Substitutions in a nanobody against a Bacillus cereus group-specific protein

The target is a group-specific protein from the Bacillus cereus group, and the starting design is a 112-residue nanobody. All structures here are predicted, and every change in binding is a computational estimate from those structures, not a measurement.

Target sequence: MEIEALIVQPKEDVLICNLPCTLEVFEGVLGGNVSLMDLPYGYVLICKENKGKQINKVILKRNIEDTFIVVKKDGETGSVMGVKEEKDLLVDIFSKEHIVEEDFDVLVNVLC

Starting design: EVQLVESGGGLVQAGGSLRLSCVASGINSNVDFMAWYRQPPGNERDWVATILRPGIQYADSVKGRFTVSRDNAKNTLYLQMNSLEPEDTATYYCWDFVKDIWGQGTLVTVSS

Predicted complex (target, then binder):
Amino acid sequence: MEIEALIVQPKEDVLICNLPCTLEVFEGVLGGNVSLMDLPYGYVLICKENKGKQINKVILKRNIEDTFIVVKKDGETGSVMGVKEEKDLLVDIFSKEHIVEEDFDVLVNVLC
Amino acid sequence: EVQLVESGGGLVQAGGSLRLSCVASGINSNVDFMAWYRQPPGNERDWVATILRPGIQYADSVKGRFTVSRDNAKNTLYLQMNSLEPEDTATYYCWDFVKDIWGQGTLVTVSS
């Protein structure tokens, strides 16, 4: 099963990729074991478990280092799922250097 | 129909160099979103490097010694391995993680 996900690299434009939805693929993209961080509206940030070496973004007052992936969780199952029609809005959000909770409010009209 | 074929492996003395190639073929093949993995004898696959267009990430154990490059005209991904150590002995695989396609592997043996 493939999902659309955002890949956010330091100092690069945000990428939208179709990825197989497996732990092995996420680990391959990120180069190591992964950890999850919840974001507003059911989005999830997948990042490396170990501390990185290059600050990428400041998200919800946390330094996020190195490359990370943005996906969504299914509210019923908790399973990772792809982003959908809102993906261009997500690109705009994750193109910022500093991301606060209010930046996600642009999604209300699309998700509701 | 997309295939990946690794080559360039062989026997080399410690401190030596090798260049591995991964050639992608088939309709719509590319080397944009790739990884190098290696599998030491009797062990699991270890991550070596991830190539995201245009970013490249390396495992700490190979950083500064290994370099990834691409030749888009030849649809080929390269892994230049310098200052080889016996611990680098492994079968090296390239992986198109978007299409979830692995090559057959090429064996690198580094003797003391």

Numbering is sequential along each chain, not by an antibody scheme, and substitutions are always in the binder. The nanobody sits against a target helix spanning Glu24 to Leu30. From CDR2, Thr50 hydrogen-bonds to the backbone of target Gly28 and rests against Val29, while binder Gln57 bonds to that valine's backbone. From CDR3, Trp95 covers target Glu24, Val25 and Gly28, Phe97 meets target Leu19 and Val29, and Asp100 touches target Pro20.

Beside the helix, binder Phe33 in CDR1 lies on target Leu15. In CDR2, Leu52 meets target Ile7 and Gln9, and Pro54 meets target Glu12. Framework Tyr37 and Trp47 touch target Gly28 and Gly31, respectively. Target Lys53 forms a salt bridge with binder Asp60 but also sits near the like charge of binder Lys63.

The first mutant, Thr50Glu/Val98Arg, is predicted to bind worse than the start, which remains the running best. Glutamate cannot donate threonine's hydrogen bond to the helix backbone, and arginine adds bulk where Val98 in CDR3 only grazes target Glu2, Asn18, Leu19 and Pro20. The mutant has no reliable pose, so here and in similar cases the reasons are inferences from the old contacts.

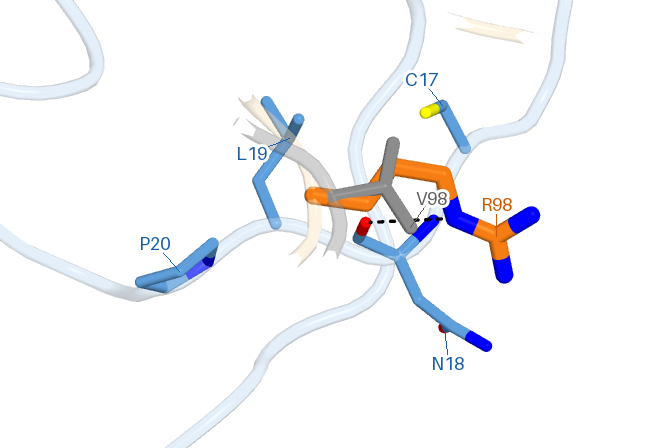
Val98Arg near target Cys17, Asn18, Leu19 and Pro20, with the old side chain gray, the new one orange and target residues blue. In every panel, a dashed line is a polar contact in that particular model; the description keeps to bonds found in a majority of the models.

Phe33Asp/Leu52Val/Arg53Thr/Phe97Asp ranks far lower, and its placement is uncertain. Carboxylates replace the rings lying against target Leu15, Leu19 and Val29. Burying charge on this nonpolar surface is probably costly, though the CDR2 substitutions may contribute.

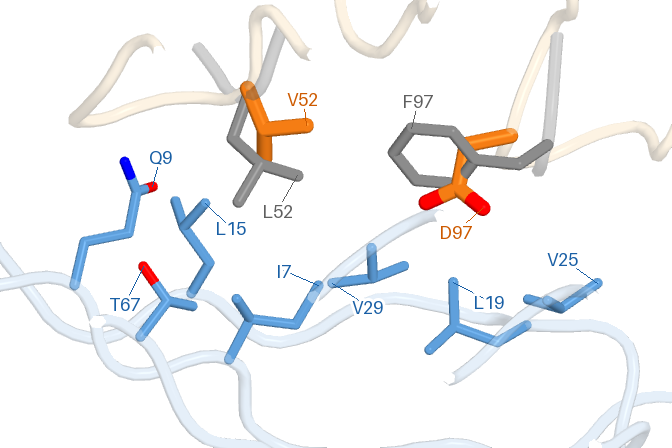
Leu52Val and Phe97Asp overlaid on the earlier pose, near target Ile7, Gln9, Leu19 and Val29.

Thr50Leu/Asp100Asn gives a predicted loss, with no dependable pose. Leucine is larger than threonine and lacks the hydroxyl for bonding to target Gly28. That seems more disruptive than exchanging an acid for its amide beside target Pro20, but the effects are not separated.

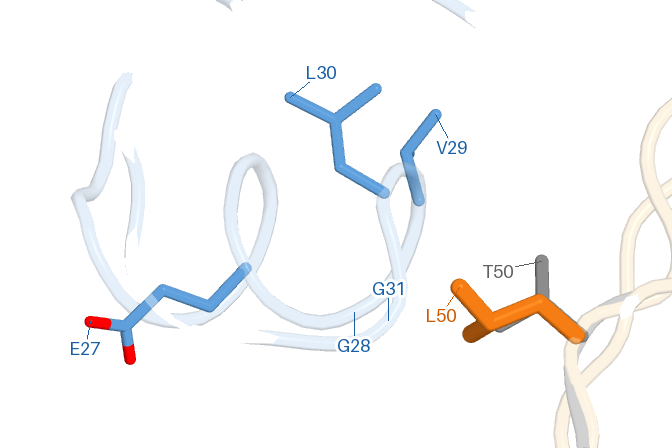
Thr50Leu overlaid on the earlier pose, beside target Glu27 to Gly31.

For Phe33Gly/Leu52Ile/Arg53Gly/Gly55Ser, predicted binding is weaker and the complex is poorly defined. The new glycines remove the ring on target Leu15 and an arginine that brushes target Gln9 and Leu15. They may also loosen the binder's loops.

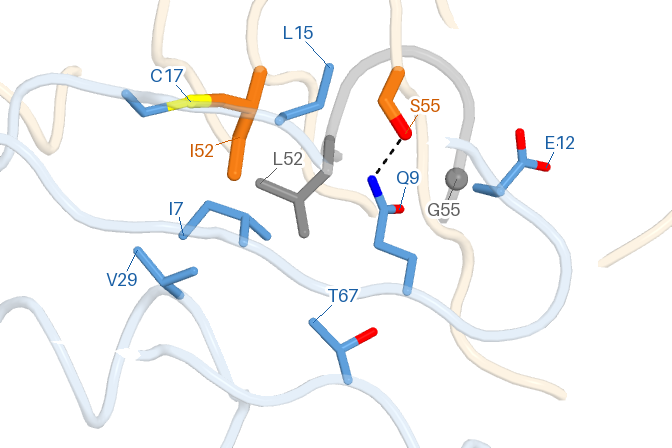
Leu52Ile and Gly55Ser with target Ile7, Gln9 and Glu12.

Phe33Leu/Leu52Pro/Arg53Leu/Pro54Val is expected to be a much weaker binder. No convincing pose emerges. Moving proline from position 54 to 52 changes where the CDR2 backbone is constrained, which could pull the loop off target Ile7, Gln9 and Glu12.

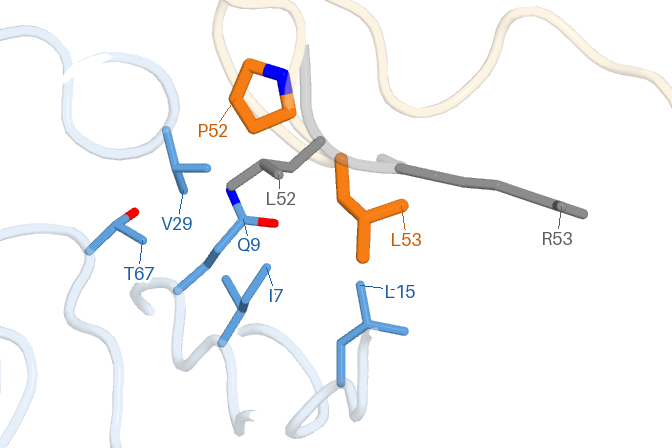
Leu52Pro and Arg53Leu with target Ile7, Gln9 and Leu15.

Thr50Leu/Gly55His/Gln57Asn/Val98Gln ranks lower and cannot be placed with confidence. Leucine gives up the hydrogen bond to target Gly28, and asparagine, a carbon shorter than glutamine, may not reach the backbone of target Val29.

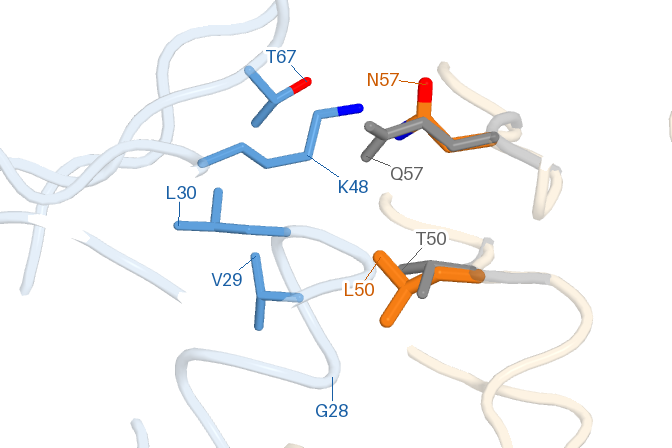
Gln57Asn and Thr50Leu overlaid on the earlier pose, near target Gly28, Val29 and Leu30.

Gln57Pro/Val98Met is predicted to bind worse, with an uncertain pose. Proline cannot donate glutamine's hydrogen bond to target Val29 and may distort the end of CDR2. Whatever methionine offers near target Leu19 does not yield a net benefit.

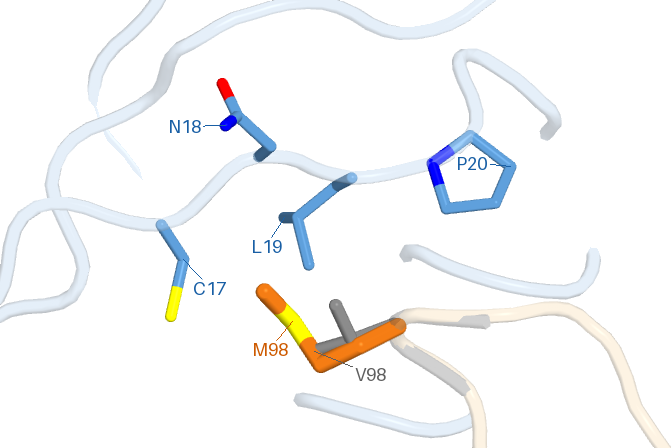
Val98Met overlaid on the earlier pose, beside target Cys17 to Pro20.

Phe33Ser/Thr50Leu/Arg53His/Phe97Tyr brings a large predicted loss and no trustworthy pose. Polarity may be misplaced here: hydroxyls appear at positions facing target Leu15, Leu19 and Val29, while the one that bonds to the helix backbone disappears.

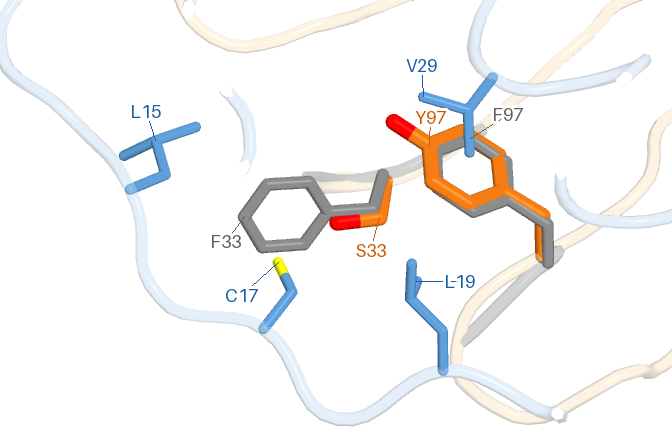
Phe97Tyr and Phe33Ser overlaid on the earlier pose, near target Leu15, Cys17, Leu19 and Val29.

With Phe33Gln/Thr50Ala/Leu52Thr/Phe97Val, predicted binding is much weaker, and the new contacts are unresolved. Each side chain becomes smaller, and some more polar. This plausibly thins the packing on target Ile7, Leu15, Leu19 and Val29, and alanine cannot keep the bond to target Gly28.

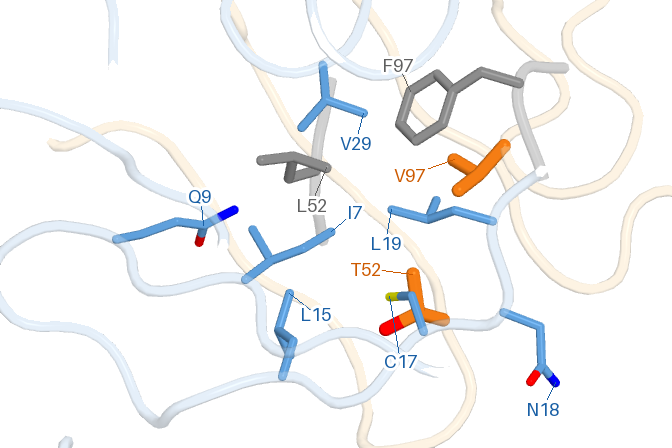
Phe97Val and Leu52Thr with target Ile7, Gln9, Leu19 and Val29.

Asn30Ser/Phe33Asn/Gly55Ser/Val98Ile ranks lower, without a settled pose. Binder Asn30 has no steady contact to lose, and Gly55 and Val98 only skim the target. Suspicion therefore falls on the polar asparagine that replaces the ring against target Leu15.

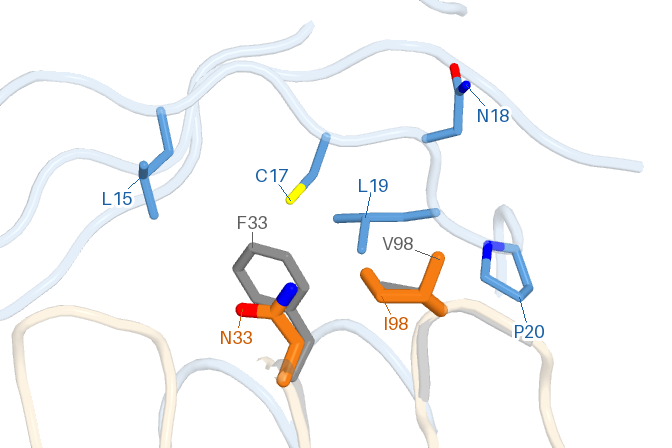
Val98Ile and Phe33Asn overlaid on the earlier pose, near target Leu15, Cys17 and Leu19.

Thr50Arg/Asp100Gly is predicted to bind far worse, and its pose is unreliable. A long, charged arginine probably does not fit where threonine nestles against target Gly28 and Val29. Glycine also removes the side chain touching target Pro20.

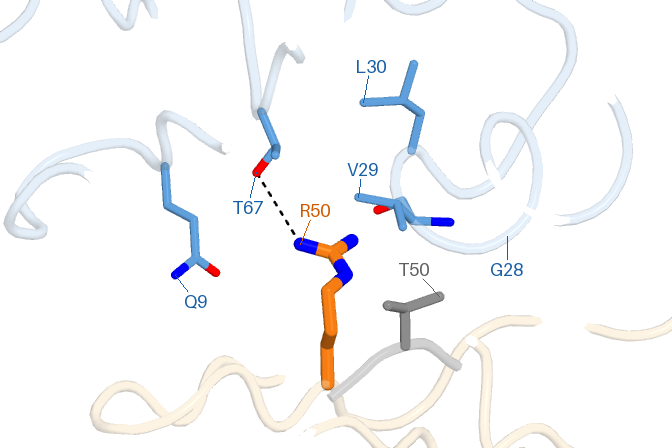
Thr50Arg with target Gly28, Val29 and Leu30.

Arg53Leu/Gln57Lys is expected to be a weaker binder than the start, still the running best. It replaces an arginine lightly touching target Gln9 and Leu15 and the glutamine bonded to target Val29. Without a dependable pose, the contacts do not say which matters.

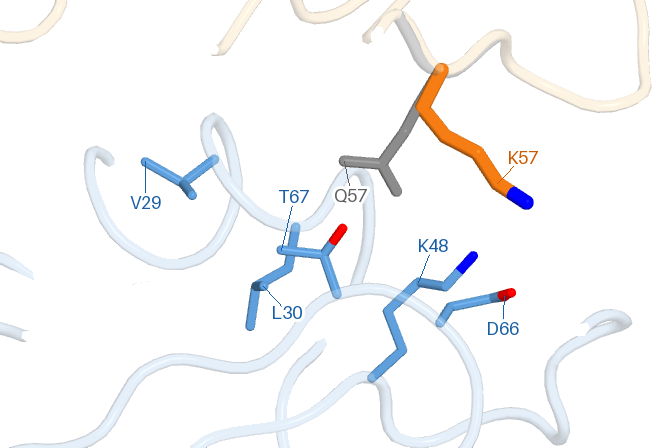
Gln57Lys overlaid on the earlier pose, near target Val29, Lys48 and Asp66.

Pro54Arg/Gly55Ser ranks far higher and becomes the running best. Where proline only rested against target Glu12, Arg54 forms a salt bridge with it. Ser55 turns glycine's faint contact with target Gln9 into a hydrogen bond. These polar partners seem to suit the target's polar loop well enough to outweigh the loss of binder Tyr37's contact with target Gly28. Neither is tested alone, and Gly55Ser also appears in earlier losing mutants, where loss of Phe33 may have masked it. Both substitutions are carried forward.

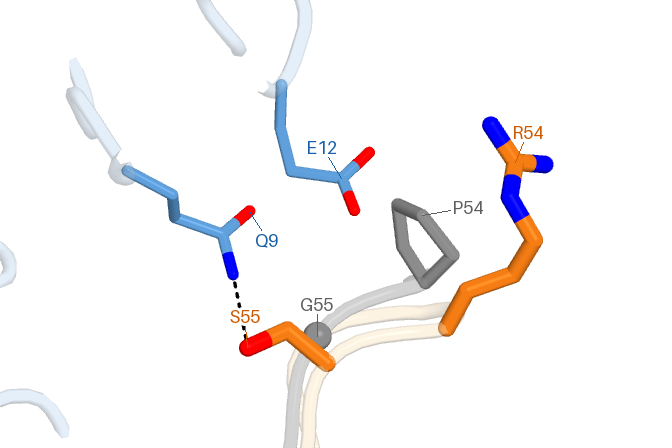
Pro54Arg and Gly55Ser with target Gln9 and Glu12.

Phe33Lys/Thr50Ser/Arg54Phe/Ser55Glu shows a large predicted loss against the new running best and has no clear pose. Phenylalanine cannot keep the salt bridge to target Glu12, and glutamate may repel that same residue. Lysine meanwhile brings charge to where Phe33 covers target Leu15 and Cys17.

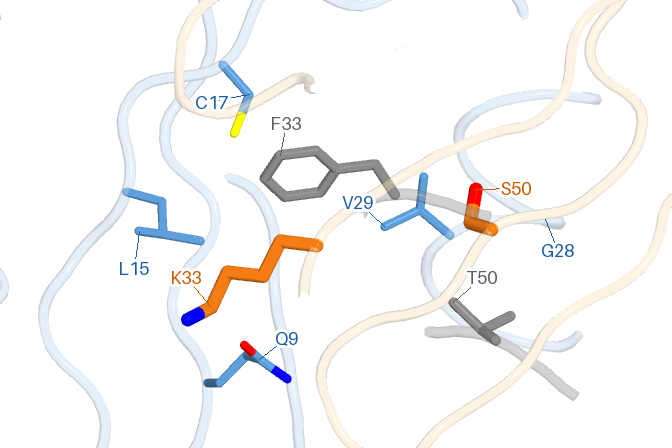
Phe33Lys and Thr50Ser with target Leu15, Cys17, Gly28 and Val29.

For Ser55Asp/Val98Lys, predicted binding is far weaker. Asp55 loses serine's hydrogen bond to target Gln9 and finds no steady partner, perhaps because target Glu12 repels it. The pose shifts, and Lys98 lies against target Leu15 and Cys17. Binder Trp47 gains packing and a backbone hydrogen bond at target Gly28, but binder Phe33, Leu52 and Arg53 come away from target Cys17, Val29 and Leu15, respectively. Binder Glu44 also approaches the like charge of target Glu24. The new contacts apparently do not repay these costs.

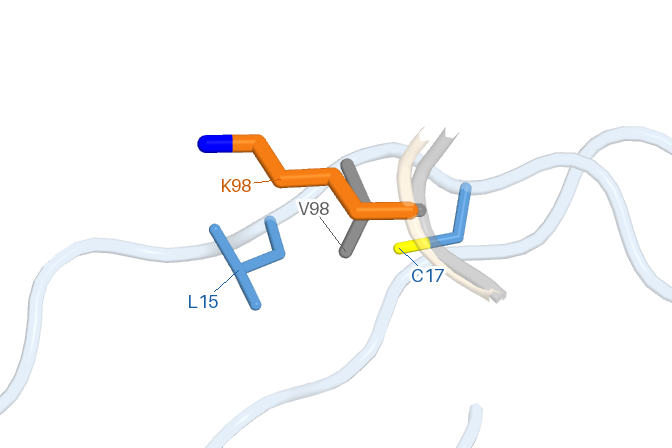
Val98Lys with target Leu15 and Cys17, the old binder overlaid on the new pose.

Leu52Ile/Arg53Tyr/Arg54Pro/Ser55His ranks far lower, with its placement in doubt. It removes both the arginine paired with target Glu12 and the serine bonded to target Gln9, which likely undoes their joint benefit. Tyrosine could also disturb the packing of position 53 on target Leu15.

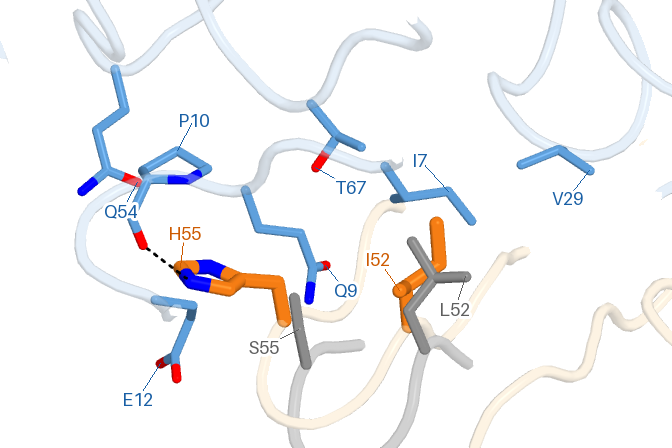
Leu52Ile and Ser55His with target Ile7, Gln9, Pro10 and Glu12.

Phe33Leu/Phe97Ile is predicted to bind worse. Leu33 only grazes target Leu15 and Cys17, which the ring covered. Ile97 trades firm contact with target Leu19 and Val29 for light touches on Pro20, Val25, Gly28 and Val29. Binder Leu52 also leaves target Ile7. The smaller side chains seem to leave the interface underfilled, even though binder Lys63 is no longer close to target Lys53.

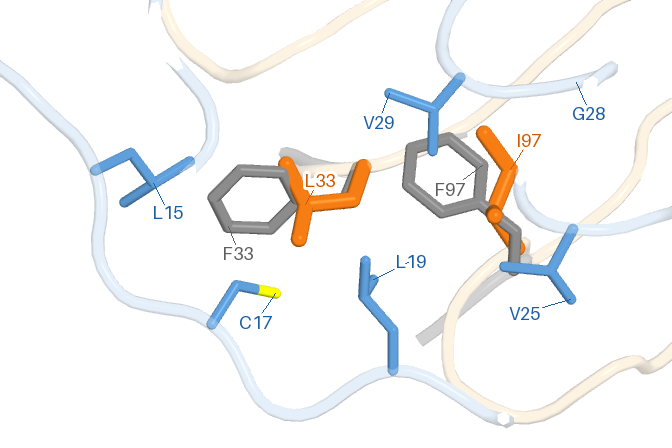
Phe97Ile and Phe33Leu with target Leu15, Cys17, Leu19, Val25 and Val29.

Phe33Ile/Leu52Ile/Gln57Lys/Phe97Ile gives a predicted gain, and all four substitutions enter the running best. Binder Gln57 has no steady contact by this stage, whereas Lys57 forms a salt bridge with target Asp66, despite lying near target Lys48. Ile97 gives up target Leu19 but now sits firmly on the helix at Val25, Gly28 and Val29. Ile33 only brushes target Ile7, Cys17, Leu19 and Val29, and Ile52 keeps target Gln9 while losing Ile7 and Val29. Binder Ser55 switches its hydrogen bond from target Gln9 to Glu12, and binder Asp60 loses its bridge to target Lys53.

The new salt bridge and helix packing are plausible causes, but no substitution is isolated. Gln57Lys, Leu52Ile and Phe97Ile each appear in earlier losing mutants, so their value may depend on their neighbors.

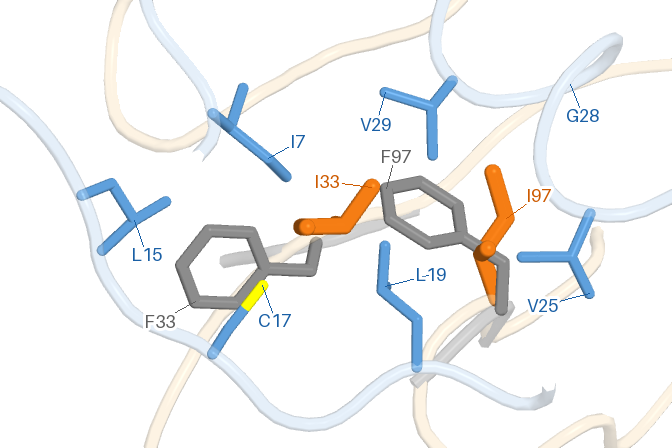
Phe97Ile and Phe33Ile with target Ile7, Cys17, Leu19, Val25, Gly28 and Val29.

Val31Ala/Ser55His/Trp95Tyr/Ile97Leu is expected to be a much weaker binder. Ala31 in CDR1 loses valine's hold on target Leu15 and Cys17. Tyr95 scarcely reaches target Val25, where tryptophan covered both Glu24 and Val25, and Leu97 keeps target Gly28 and Val29 but not Val25. His55, by contrast, lies along target Gln9, Pro10 and Glu12, hydrogen-bonding to Glu12 and the Pro10 backbone. Binder Ile52 adds a bond from its backbone to target Gln9 and contact with Val29, and binder Lys57 reaches target Leu30. These additions apparently cannot replace the lost nonpolar packing.

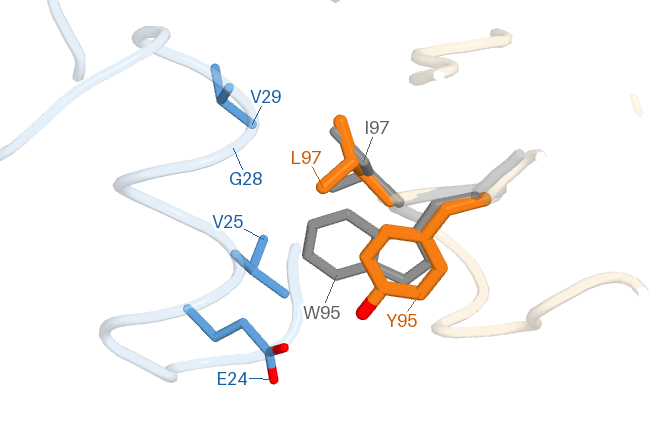
Ile97Leu and Trp95Tyr with target Glu24, Val25, Gly28 and Val29.

The overall best is Phe33Ile/Leu52Ile/Pro54Arg/Gly55Ser/Gln57Lys/Phe97Ile. It is predicted to bind far better than the start, with a confidently modelled interface.

Final design: EVQLVESGGGLVQAGGSLRLSCVASGINSNVDIMAWYRQPPGNERDWVATIIRRSIKYADSVKGRFTVSRDNAKNTLYLQMNSLEPEDTATYYCWDIVKDIWGQGTLVTVSS

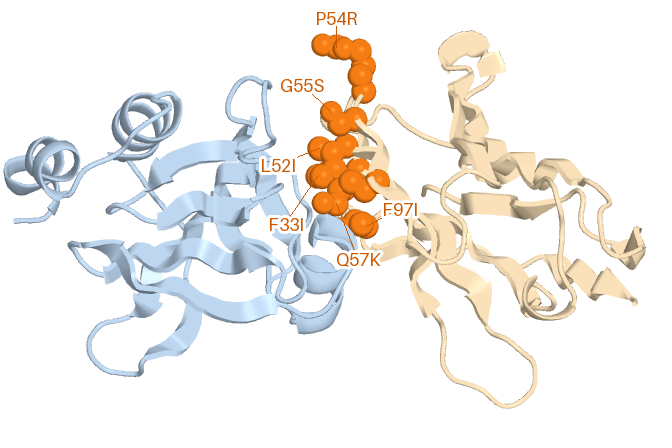
The final complex, with the target pale blue, the binder pale orange and side chains that differ from the start as orange spheres.

The predictions favor a binder that covers this target's nonpolar helix and strand surface and offers polar partners to the surrounding loops. On the helix, that means a large aromatic Trp95 against target Glu24 and Val25, a hydrophobic residue at 97 against target Val29, and a small Thr50 bonding to the backbone of target Gly28, with framework Trp47 on target Gly31. On the strand, binder Val31 covers target Leu15 and Cys17, helped at Leu15 by binder Arg53. Binder positions 33 and 52 stay hydrophobic in every running best, with isoleucine at 33, 52 and 97 favored as a set alongside Lys57.

At the loops, the predictions favor binder Arg54 with Ser55 near target Gln9 and Glu12, and binder Lys57 opposite target Asp66. The Ser55 hydrogen bond and Lys57 salt bridge are among the final design's main contacts, while the Arg54 bridge is evident when first introduced. The changes to avoid, judging only from combined substitutions, are charged or polar residues at 33 and 97, replacement of Thr50, acids at 55, new prolines in CDR2, and smaller side chains at 31 and 95.